Redesigning a nanobody loop by loop against an HNH nuclease domain

The target is an HNH nuclease domain-containing protein from Pseudomonadota, and the sequence here may be one domain of it. HNH domains are best known for cutting nucleic acids. The binder is a nanobody of 113 residues. Structures and outcomes alike are computed, the outcomes coming from a model's own score of the interface, and whether any of these designs really binds is unknown.

Target: MSDHFTIKDQSLLWYEEILESHLAEAEQKVDELLADTTVDDNGCKVTDTKGPRRVRFNGKSDRAYRFVLAVRSNYAPSTDELVRHRCHNRLCVNPEHLLFGSRLDNWLDEVDRKANGPGSHLL
Starting design: QVQLVESGGGLVQPGRSLRLSCAASGYRIDYQPVAWYRQAPGKQRELVASITSDGSTNYADSVKGRFTISRDNGKNTVYLQMNSLKPEDTAVYYCNVGEGGYWGQGTQVTVSS

Predicted complex (target, then binder):
Amino acid sequence: MSDHFTIKDQSLLWYEEILESHLAEAEQKVDELLADTTVDDNGCKVTDTKGPRRVRFNGKSDRAYRFVLAVRSNYAPSTDELVRHRCHNRLCVNPEHLLFGSRLDNWLDEVDRKANGPGSHLL
Amino acid sequence: QVQLVESGGGLVQPGRSLRLSCAASGYRIDYQPVAWYRQAPGKQRELVASITSDGSTNYADSVKGRFTISRDNGKNTVYLQMNSLKPEDTAVYYCNVGEGGYWGQGTQVTVSS
């Protein structure tokens, strides 16, 4: 591993500030986002938008599903942490259907599976 | 760092009870489905019980009426109450958050006379 440089991640910095200093306002924004959805037959909470909805908060923006998951989980994701939709619906913002993952985590899981046999299933 | 720590396993006689705990840290589980799985030696991991964020539960047929899953969001913890234990309940029990997203390391339950 050759990438030991320590540079502050902009996603991590933004979400850390939100969770540390703006949590109540962020929770209210999440409540508003979730209220502005239609619940489908699979329990997905779907926004009425062509693509994934974006949210603006504290001068920056992100995908609504990532903002919802971070706030509801009290977890500050780094830029490399992507959101996987277990429901396979990219318009879904239901935190019950979402989890964080990374390209590296997916690659390491695949290497481990090949070395040690079948592992856990993810949606 | 997200961690799930299972506890409460042990060696018990048939007919006795155990209560398993799964404590999460570094990630709030309030809005996540949580499940208990078990794996006996040489067998595939099987779903035992699950609970949604709103408290709806589901159980494997083999444990219905004997096991109860519950959650305490204030403690960021999920429980499995296991009553009337049988030798076939012997397994390593795993906590799972997010339908495969995060797994604990497991706790051994052994039911033997």

In the starting model, CDR1 did most of the work. The binder's Tyr27 lay against the target's Ser73, Tyr75 and Phe100 and hydrogen-bonded to Ser73, while Arg28 paired with Ser73 backbone to backbone. Tyr31 rested on the target's Arg72 and Pro95. Gln32 hydrogen-bonded to Arg86 and to the backbone of Pro95 and Leu98. From CDR2, the binder's Ser53 hydrogen-bonded to the target's Glu96. From CDR3, Glu99 leaned on Leu123, the target's last residue. Framework residue Val2 touched Tyr75. Each mutant below was built on the parent, meaning the best design up to that point.

The first mutant carried D54T, in CDR2, and its predicted affinity fell sharply. The starting design stayed the parent. Asp54 had made no lasting contact with the target, and the model could not place Thr54 with confidence. The contacts therefore don't explain the size of the drop.

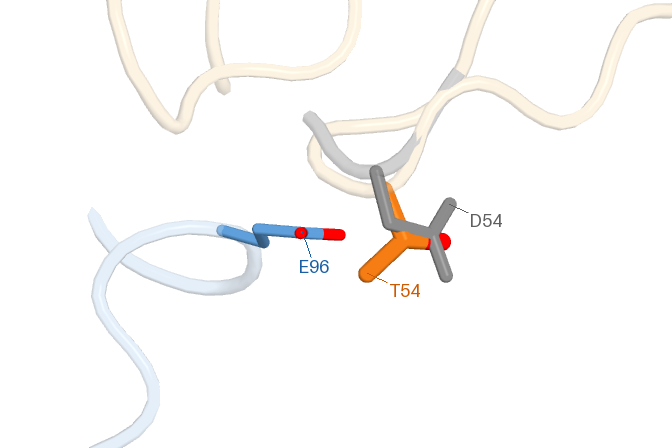
D54T laid onto the earlier design's pose, with the old side chain in gray, the new one in orange and the target's Glu96 in blue. Only one of the repeated predictions is pictured each time, with dashes for its possible hydrogen bonds; a bond that most other predictions lack is treated as absent in the text.

Next came E99F, in the middle of CDR3. This replacement was predicted to improve binding, and the mutant became the new parent. Glu99 had touched only the target's Leu123; Phe99 kept that contact and added Arg86. A large aromatic ring probably suits this mixed surface better than a charged side chain does. Elsewhere, the binder's Ser53 gained a backbone hydrogen bond to Glu96 but no longer lay against it, and Tyr27 lost its hydrogen bond to Ser73.

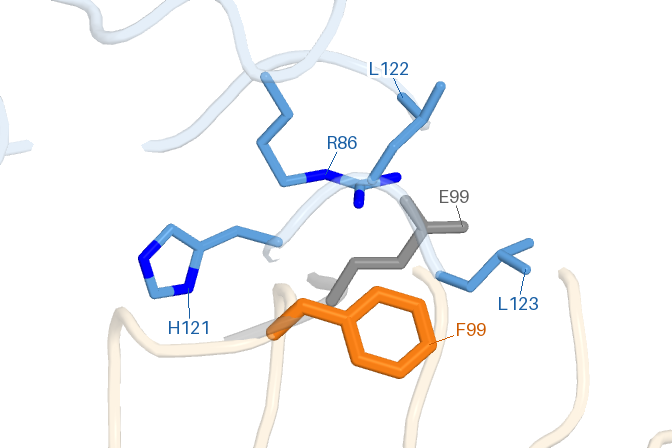
E99F, shown with the target's Arg86, His121, Leu122 and Leu123.

One position along, G100H was predicted to be strongly deleterious, and the parent was kept. The binder's Gly100 had only grazed the target's Arg84 and Leu99. His100 brushed Arg84, Asp105 and Asp109 instead, and the neighboring Phe99 lost its contact with Leu123. New contacts from Pro33 to Arg86 and from Ser53 to Glu96 did not make up for this. A bulky ring in place of glycine may have disturbed the loop that holds Phe99.

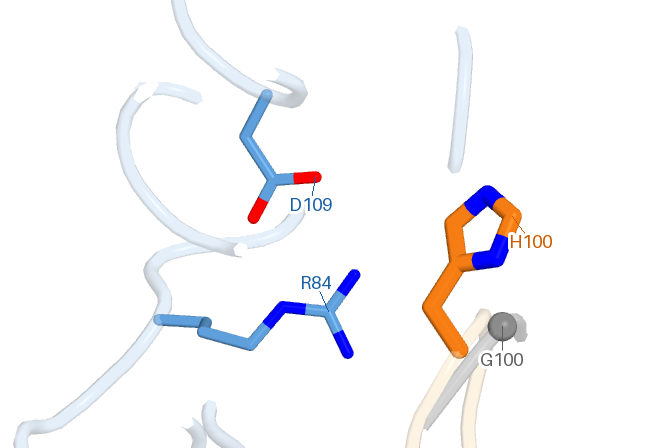
G100H, shown with the target's Arg84 and Asp109.

The next mutant changed the following glycine, G101E, and predicted affinity again fell a long way, so the parent stood. The binder's Gly101 had lightly touched the target's Arg84 and Leu99, and no reliable placement emerged for Glu101. Glutamate is much larger than glycine, and there may simply have been no room for it.

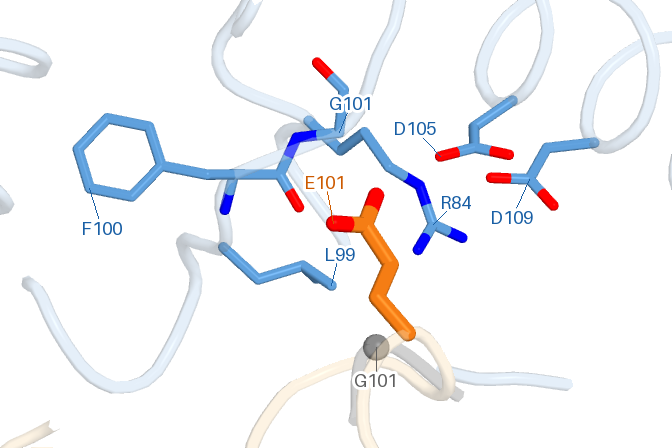
G101E laid onto the earlier design's pose, with the target's Arg84, Leu99, Phe100, Gly101, Asp105 and Asp109.

Back in CDR2, S53K was predicted to impair binding severely, and it was not carried forward. In the parent, Ser53 held the target's Glu96 through both its side chain and its backbone. Lys53 still lay against Glu96, but both hydrogen bonds were gone. Opposite charges alone did not rescue it, perhaps because the long side chain displaced a compact polar fit. Tyr27 did regain its hydrogen bond to Ser73.

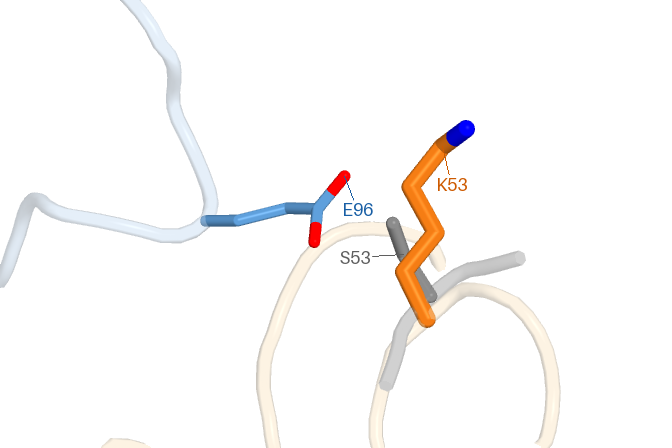
S53K, shown with the target's Glu96.

Two replacements in CDR1 then came together, G26N and D30R. Predicted affinity rose, and the pair was carried into the new parent. Asn26 grazed the target's Asn74 and Tyr75, where Gly26 had grazed only Tyr75. Residue 30 had no lasting contact before or after. The binder's Tyr27 also recovered its hydrogen bond to Ser73. Swapping a negative for a positive charge at position 30 may have helped near the target's acidic Glu27, but the two changes were never separated, so neither can take the credit.

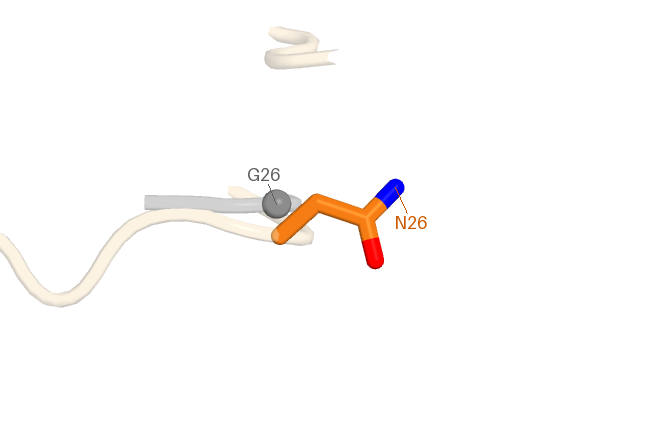
G26N, with no target residue close enough to be drawn.

With that parent in hand, position 99 was revisited with F99Y. The result was predicted to be deleterious, plainly though not drastically, and Phe99 stayed. The whole pose shifted: Phe99 had lain on the target's Arg86, whereas Tyr99 sat against Leu122 and Leu123, and Pro33 moved onto Arg86. The ring was still there, so the added polar hydroxyl is the likelier problem.

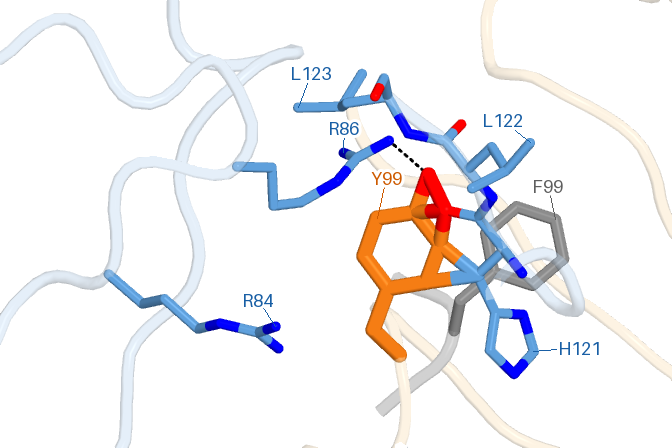
F99Y, shown with the target's Arg84, Arg86, His121, Leu122 and Leu123.

Next door, G98A was predicted to be beneficial, and Ala98 joined the parent. The contacts hardly account for it. Gly98 had skimmed the target's Arg86 and Leu99; Ala98 skimmed those two and Leu98, while Tyr27 again lost its hydrogen bond to Ser73. A small nonpolar methyl group may suit the leucines nearby, or may steady the loop.

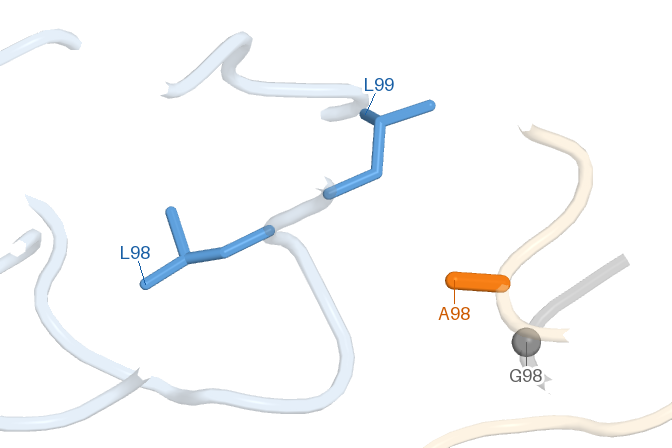
G98A, shown with the target's Leu98 and Leu99.

The following mutant paired Y27L with R28H in CDR1, and predicted affinity collapsed, leaving the parent in place. There, Tyr27 lay over the target's Ser73, Tyr75 and Phe100. Arg28 formed a salt bridge with Glu27, hydrogen-bonded to the backbone of Val71 and Arg72, and paired with Ser73 backbone to backbone. Neither new residue could be placed reliably. Leucine lacks the aromatic ring that faced Tyr75 and Phe100, which may matter, but the pair cannot be split.

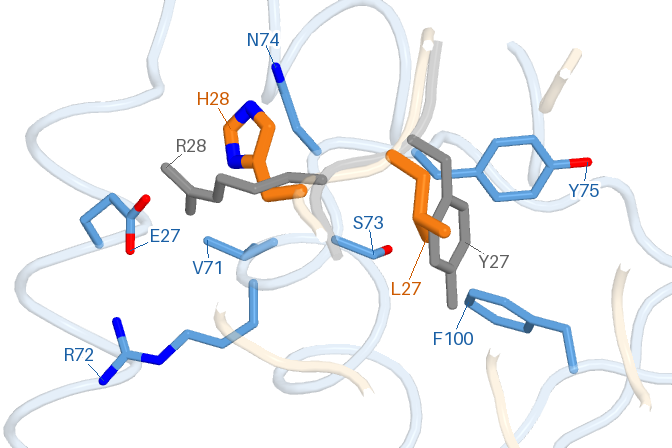
Y27L and R28H laid onto the earlier design's pose, with the target's Glu27, Val71, Arg72, Ser73, Asn74, Tyr75 and Phe100.

Y27F and Y31R were tried together next. Binding was predicted to be badly impaired, and neither replacement was kept. In the parent, the binder's Tyr31 rested on the target's Arg72 and Pro95; the model gave no trustworthy position for Phe27 or Arg31. An arginine facing Arg72 would set like charges against each other, a plausible cause, though Phe27 may have contributed.

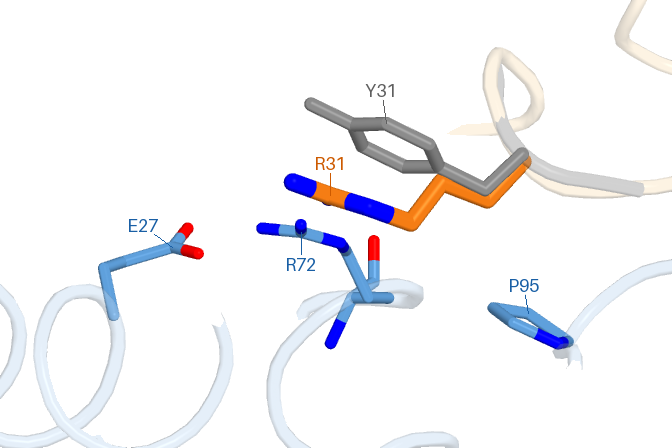
Y31R laid onto the earlier design's pose, with the target's Glu27, Arg72 and Pro95.

Then came Y31V with P33V, also in CDR1. The parent survived this one too, as predicted affinity dropped far below it. Tyr31 had covered Arg72 and Pro95, and the binder's Pro33 had sat against the target's Glu96; neither valine settled into a dependable position. Valine is smaller than tyrosine and has no ring, so it probably covered less of the target, but the share due to Pro33 is unknown.

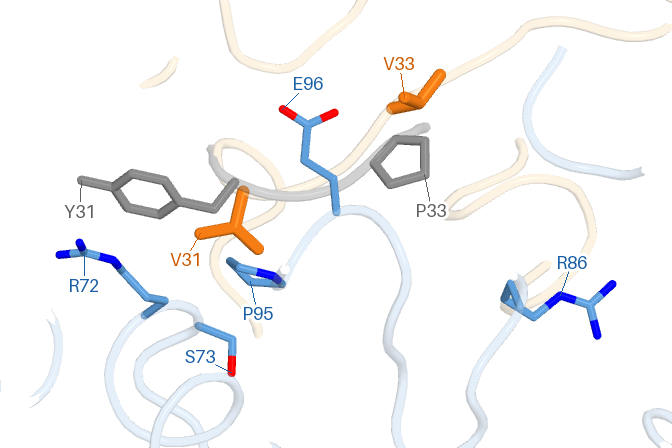
Y31V and P33V, shown with the target's Arg72, Ser73, Arg86, Pro95 and Glu96.

Attention returned to CDR3 with F99L, which was predicted to impair binding to a moderate degree. Phe99 was retained. Leu99 touched the target's Arg86, as Phe99 had, and also reached Leu123, while Tyr27 regained its hydrogen bond to Ser73. On contacts alone this looked like a gain. What leucine lacks is the flat aromatic ring, which may be what counts beside Arg86.

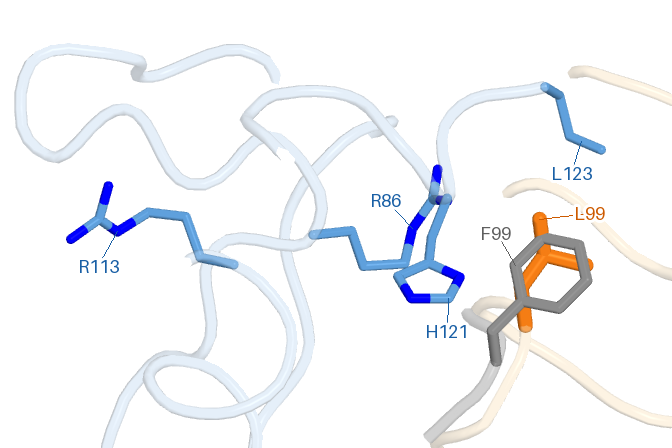
F99L, shown with the target's Arg86, Arg113, His121 and Leu123.

Another CDR1 pair, Y31K with P33I, was predicted to be strongly deleterious, and the parent did not change. Contacts from the binder's Tyr31 to Arg72 and Pro95, and from Pro33 to Glu96, gave way to a model too uncertain to read. Lysine, like arginine, would bring positive charge toward the target's Arg72. Ile33 was never tested alone.

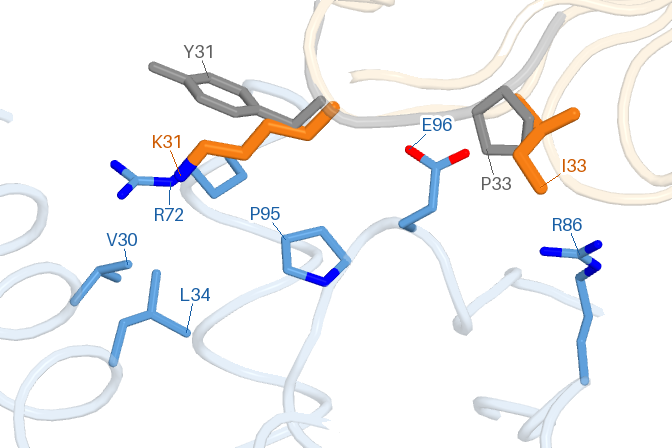
Y31K and P33I laid onto the earlier design's pose, with the target's Val30, Leu34, Arg72, Arg86, Pro95 and Glu96.

In CDR3, A98G and F99Q were then combined, and predicted affinity fell heavily; both were dropped. Gly98 no longer grazed the target's Leu98. Gln99 offered Arg86 a backbone hydrogen bond where Phe99 had laid its ring. Tyr27 and Tyr31 gained hydrogen bonds to Ser73 and Glu96, without rescuing the design. Since Gly98 beside Phe99 had been an earlier parent, trailing by a smaller margin, the polar glutamine probably did much of the damage.

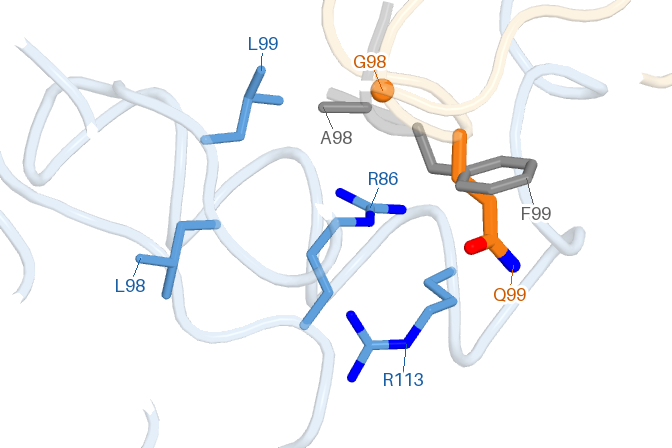
A98G and F99Q, shown with the target's Arg86, Leu98, Leu99 and Arg113.

Y31N tested position 31 by itself. It was predicted to be deleterious, though less severely than the pairs, and Tyr31 stayed. Asn31 still touched the target's Arg72 and Pro95 and even gained a backbone-to-backbone hydrogen bond with Glu96. Nearby, the binder's Arg30 took over the salt bridge with Glu27 and bonded to the backbone of Arg72, as Arg28 let go of Glu27, Val71 and Arg72. The small, polar asparagine probably could not replace the broad tyrosine ring.

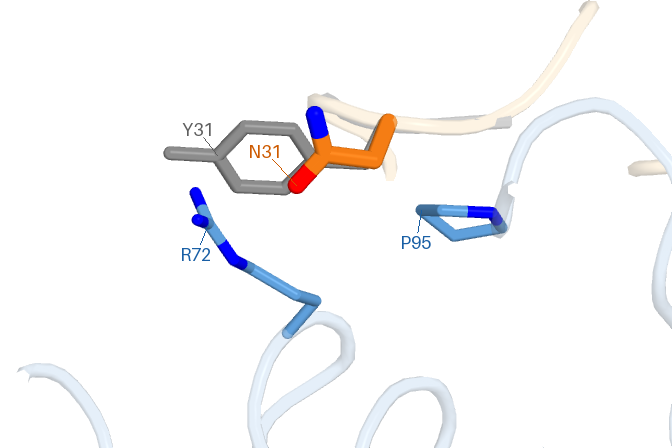
Y31N, shown with the target's Arg72 and Pro95.

The CDR2 replacement T52S was predicted to be neutral, and the parent was left as it was. Both Thr52 and Ser52 only skimmed the target's Glu96. The two side chains are small and both carry a hydroxyl, which fits the lack of any real change.

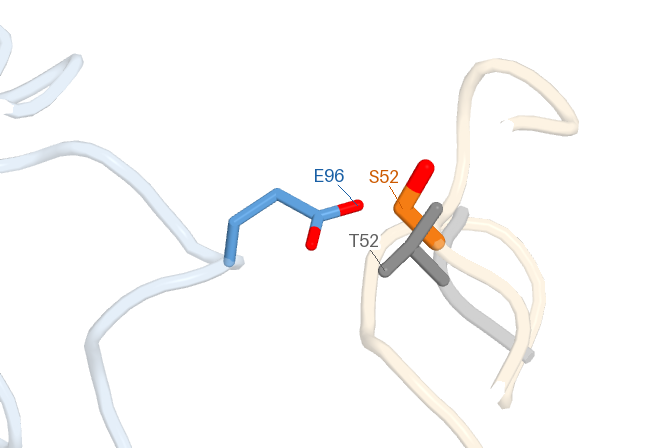
T52S, shown with the target's Glu96.

S53R followed, and predicted affinity fell steeply; Ser53 was kept. Its two hydrogen bonds to the target's Glu96 were replaced by no placement that could be trusted. As with lysine, a favorable charge did not help, and the long side chain was probably too big for the spot.

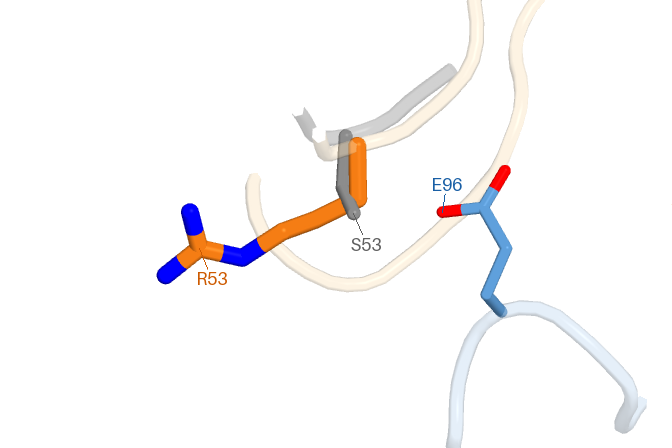
S53R laid onto the earlier design's pose, with the target's Glu96.

R28V brought predicted affinity out about level with the parent, which was not replaced. Val28 gave up the salt bridge with the target's Glu27 and the hydrogen bonds to the backbone of Val71 and Arg72. It kept the backbone pairing with Ser73 and lay against Ser73 and Asn74. The charged contacts therefore seem to have added little overall, or valine's nonpolar surface made up for them.

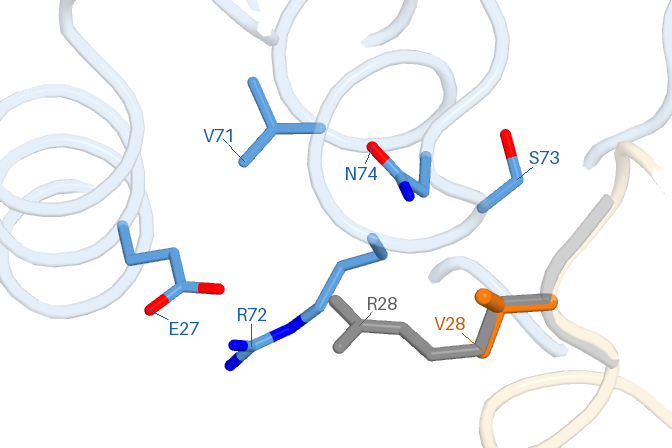
R28V, shown with the target's Glu27, Val71, Arg72, Ser73 and Asn74.

One more mutant joined R28K to F99M, and it was predicted to be severely deleterious, so the parent held. Lys28 kept the backbone pairing with Ser73 but lost the salt bridge with Glu27. Met99 touched the target's Arg86, His121 and Leu123, a wider reach than Phe99 had. The contacts at 99 don't explain the loss, though methionine does lack an aromatic ring. The pair leaves the blame unassigned.

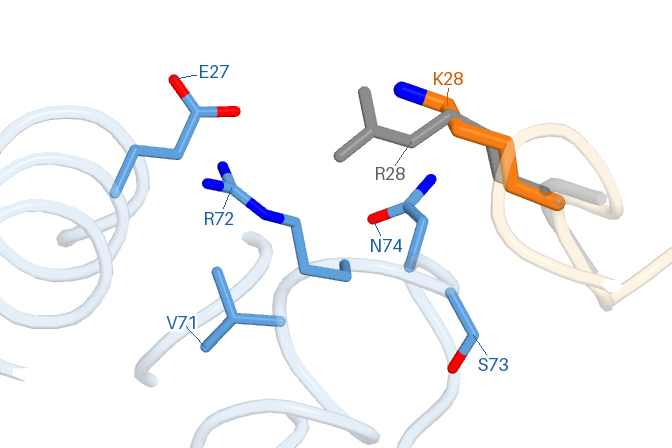
R28K, shown with the target's Glu27, Val71, Arg72, Ser73 and Asn74.

The best design overall was therefore the parent carrying G26N, D30R, G98A and E99F, with a predicted affinity far above that of the starting design and a confidently modelled interface.

Final design: QVQLVESGGGLVQPGRSLRLSCAASNYRIRYQPVAWYRQAPGKQRELVASITSDGSTNYADSVKGRFTISRDNGKNTVYLQMNSLKPEDTAVYYCNVAFGGYWGQGTQVTVSS

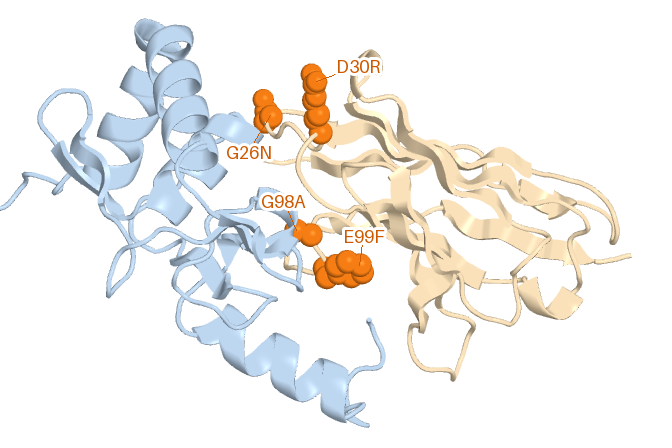
The whole final complex, with the target in pale blue, the binder in pale orange and the side chains that differ from the start as orange spheres.

What, then, does this target want from a binder? The predictions favor an aromatic, nonpolar Phe99 beside the target's Arg86. Glutamate, tyrosine and leucine each did worse there, and glutamine and methionine appeared only in losing pairs. Around it, they favor Ala98 over glycine, and glycine at 100 and 101, where a large side chain was costly.

In CDR2, they favor a small serine at 53 to hold the target's Glu96, and they warn against long basic residues, however tempting the charge. Thr52 and Ser52 looked interchangeable. Asp54 is best left alone, for reasons the contacts don't show.

In CDR1, a broad tyrosine at 31 is favored over Arg72 and Pro95. Asparagine did worse alone, and arginine, lysine and valine failed only in company. Tyr27 and Pro33 deserve caution rather than certainty, since they were changed only alongside other residues. Position 28 tolerated either arginine or valine, both keeping the backbone pairing with Ser73. Asn26 and Arg30 are favored as a pair, with their separate shares unknown.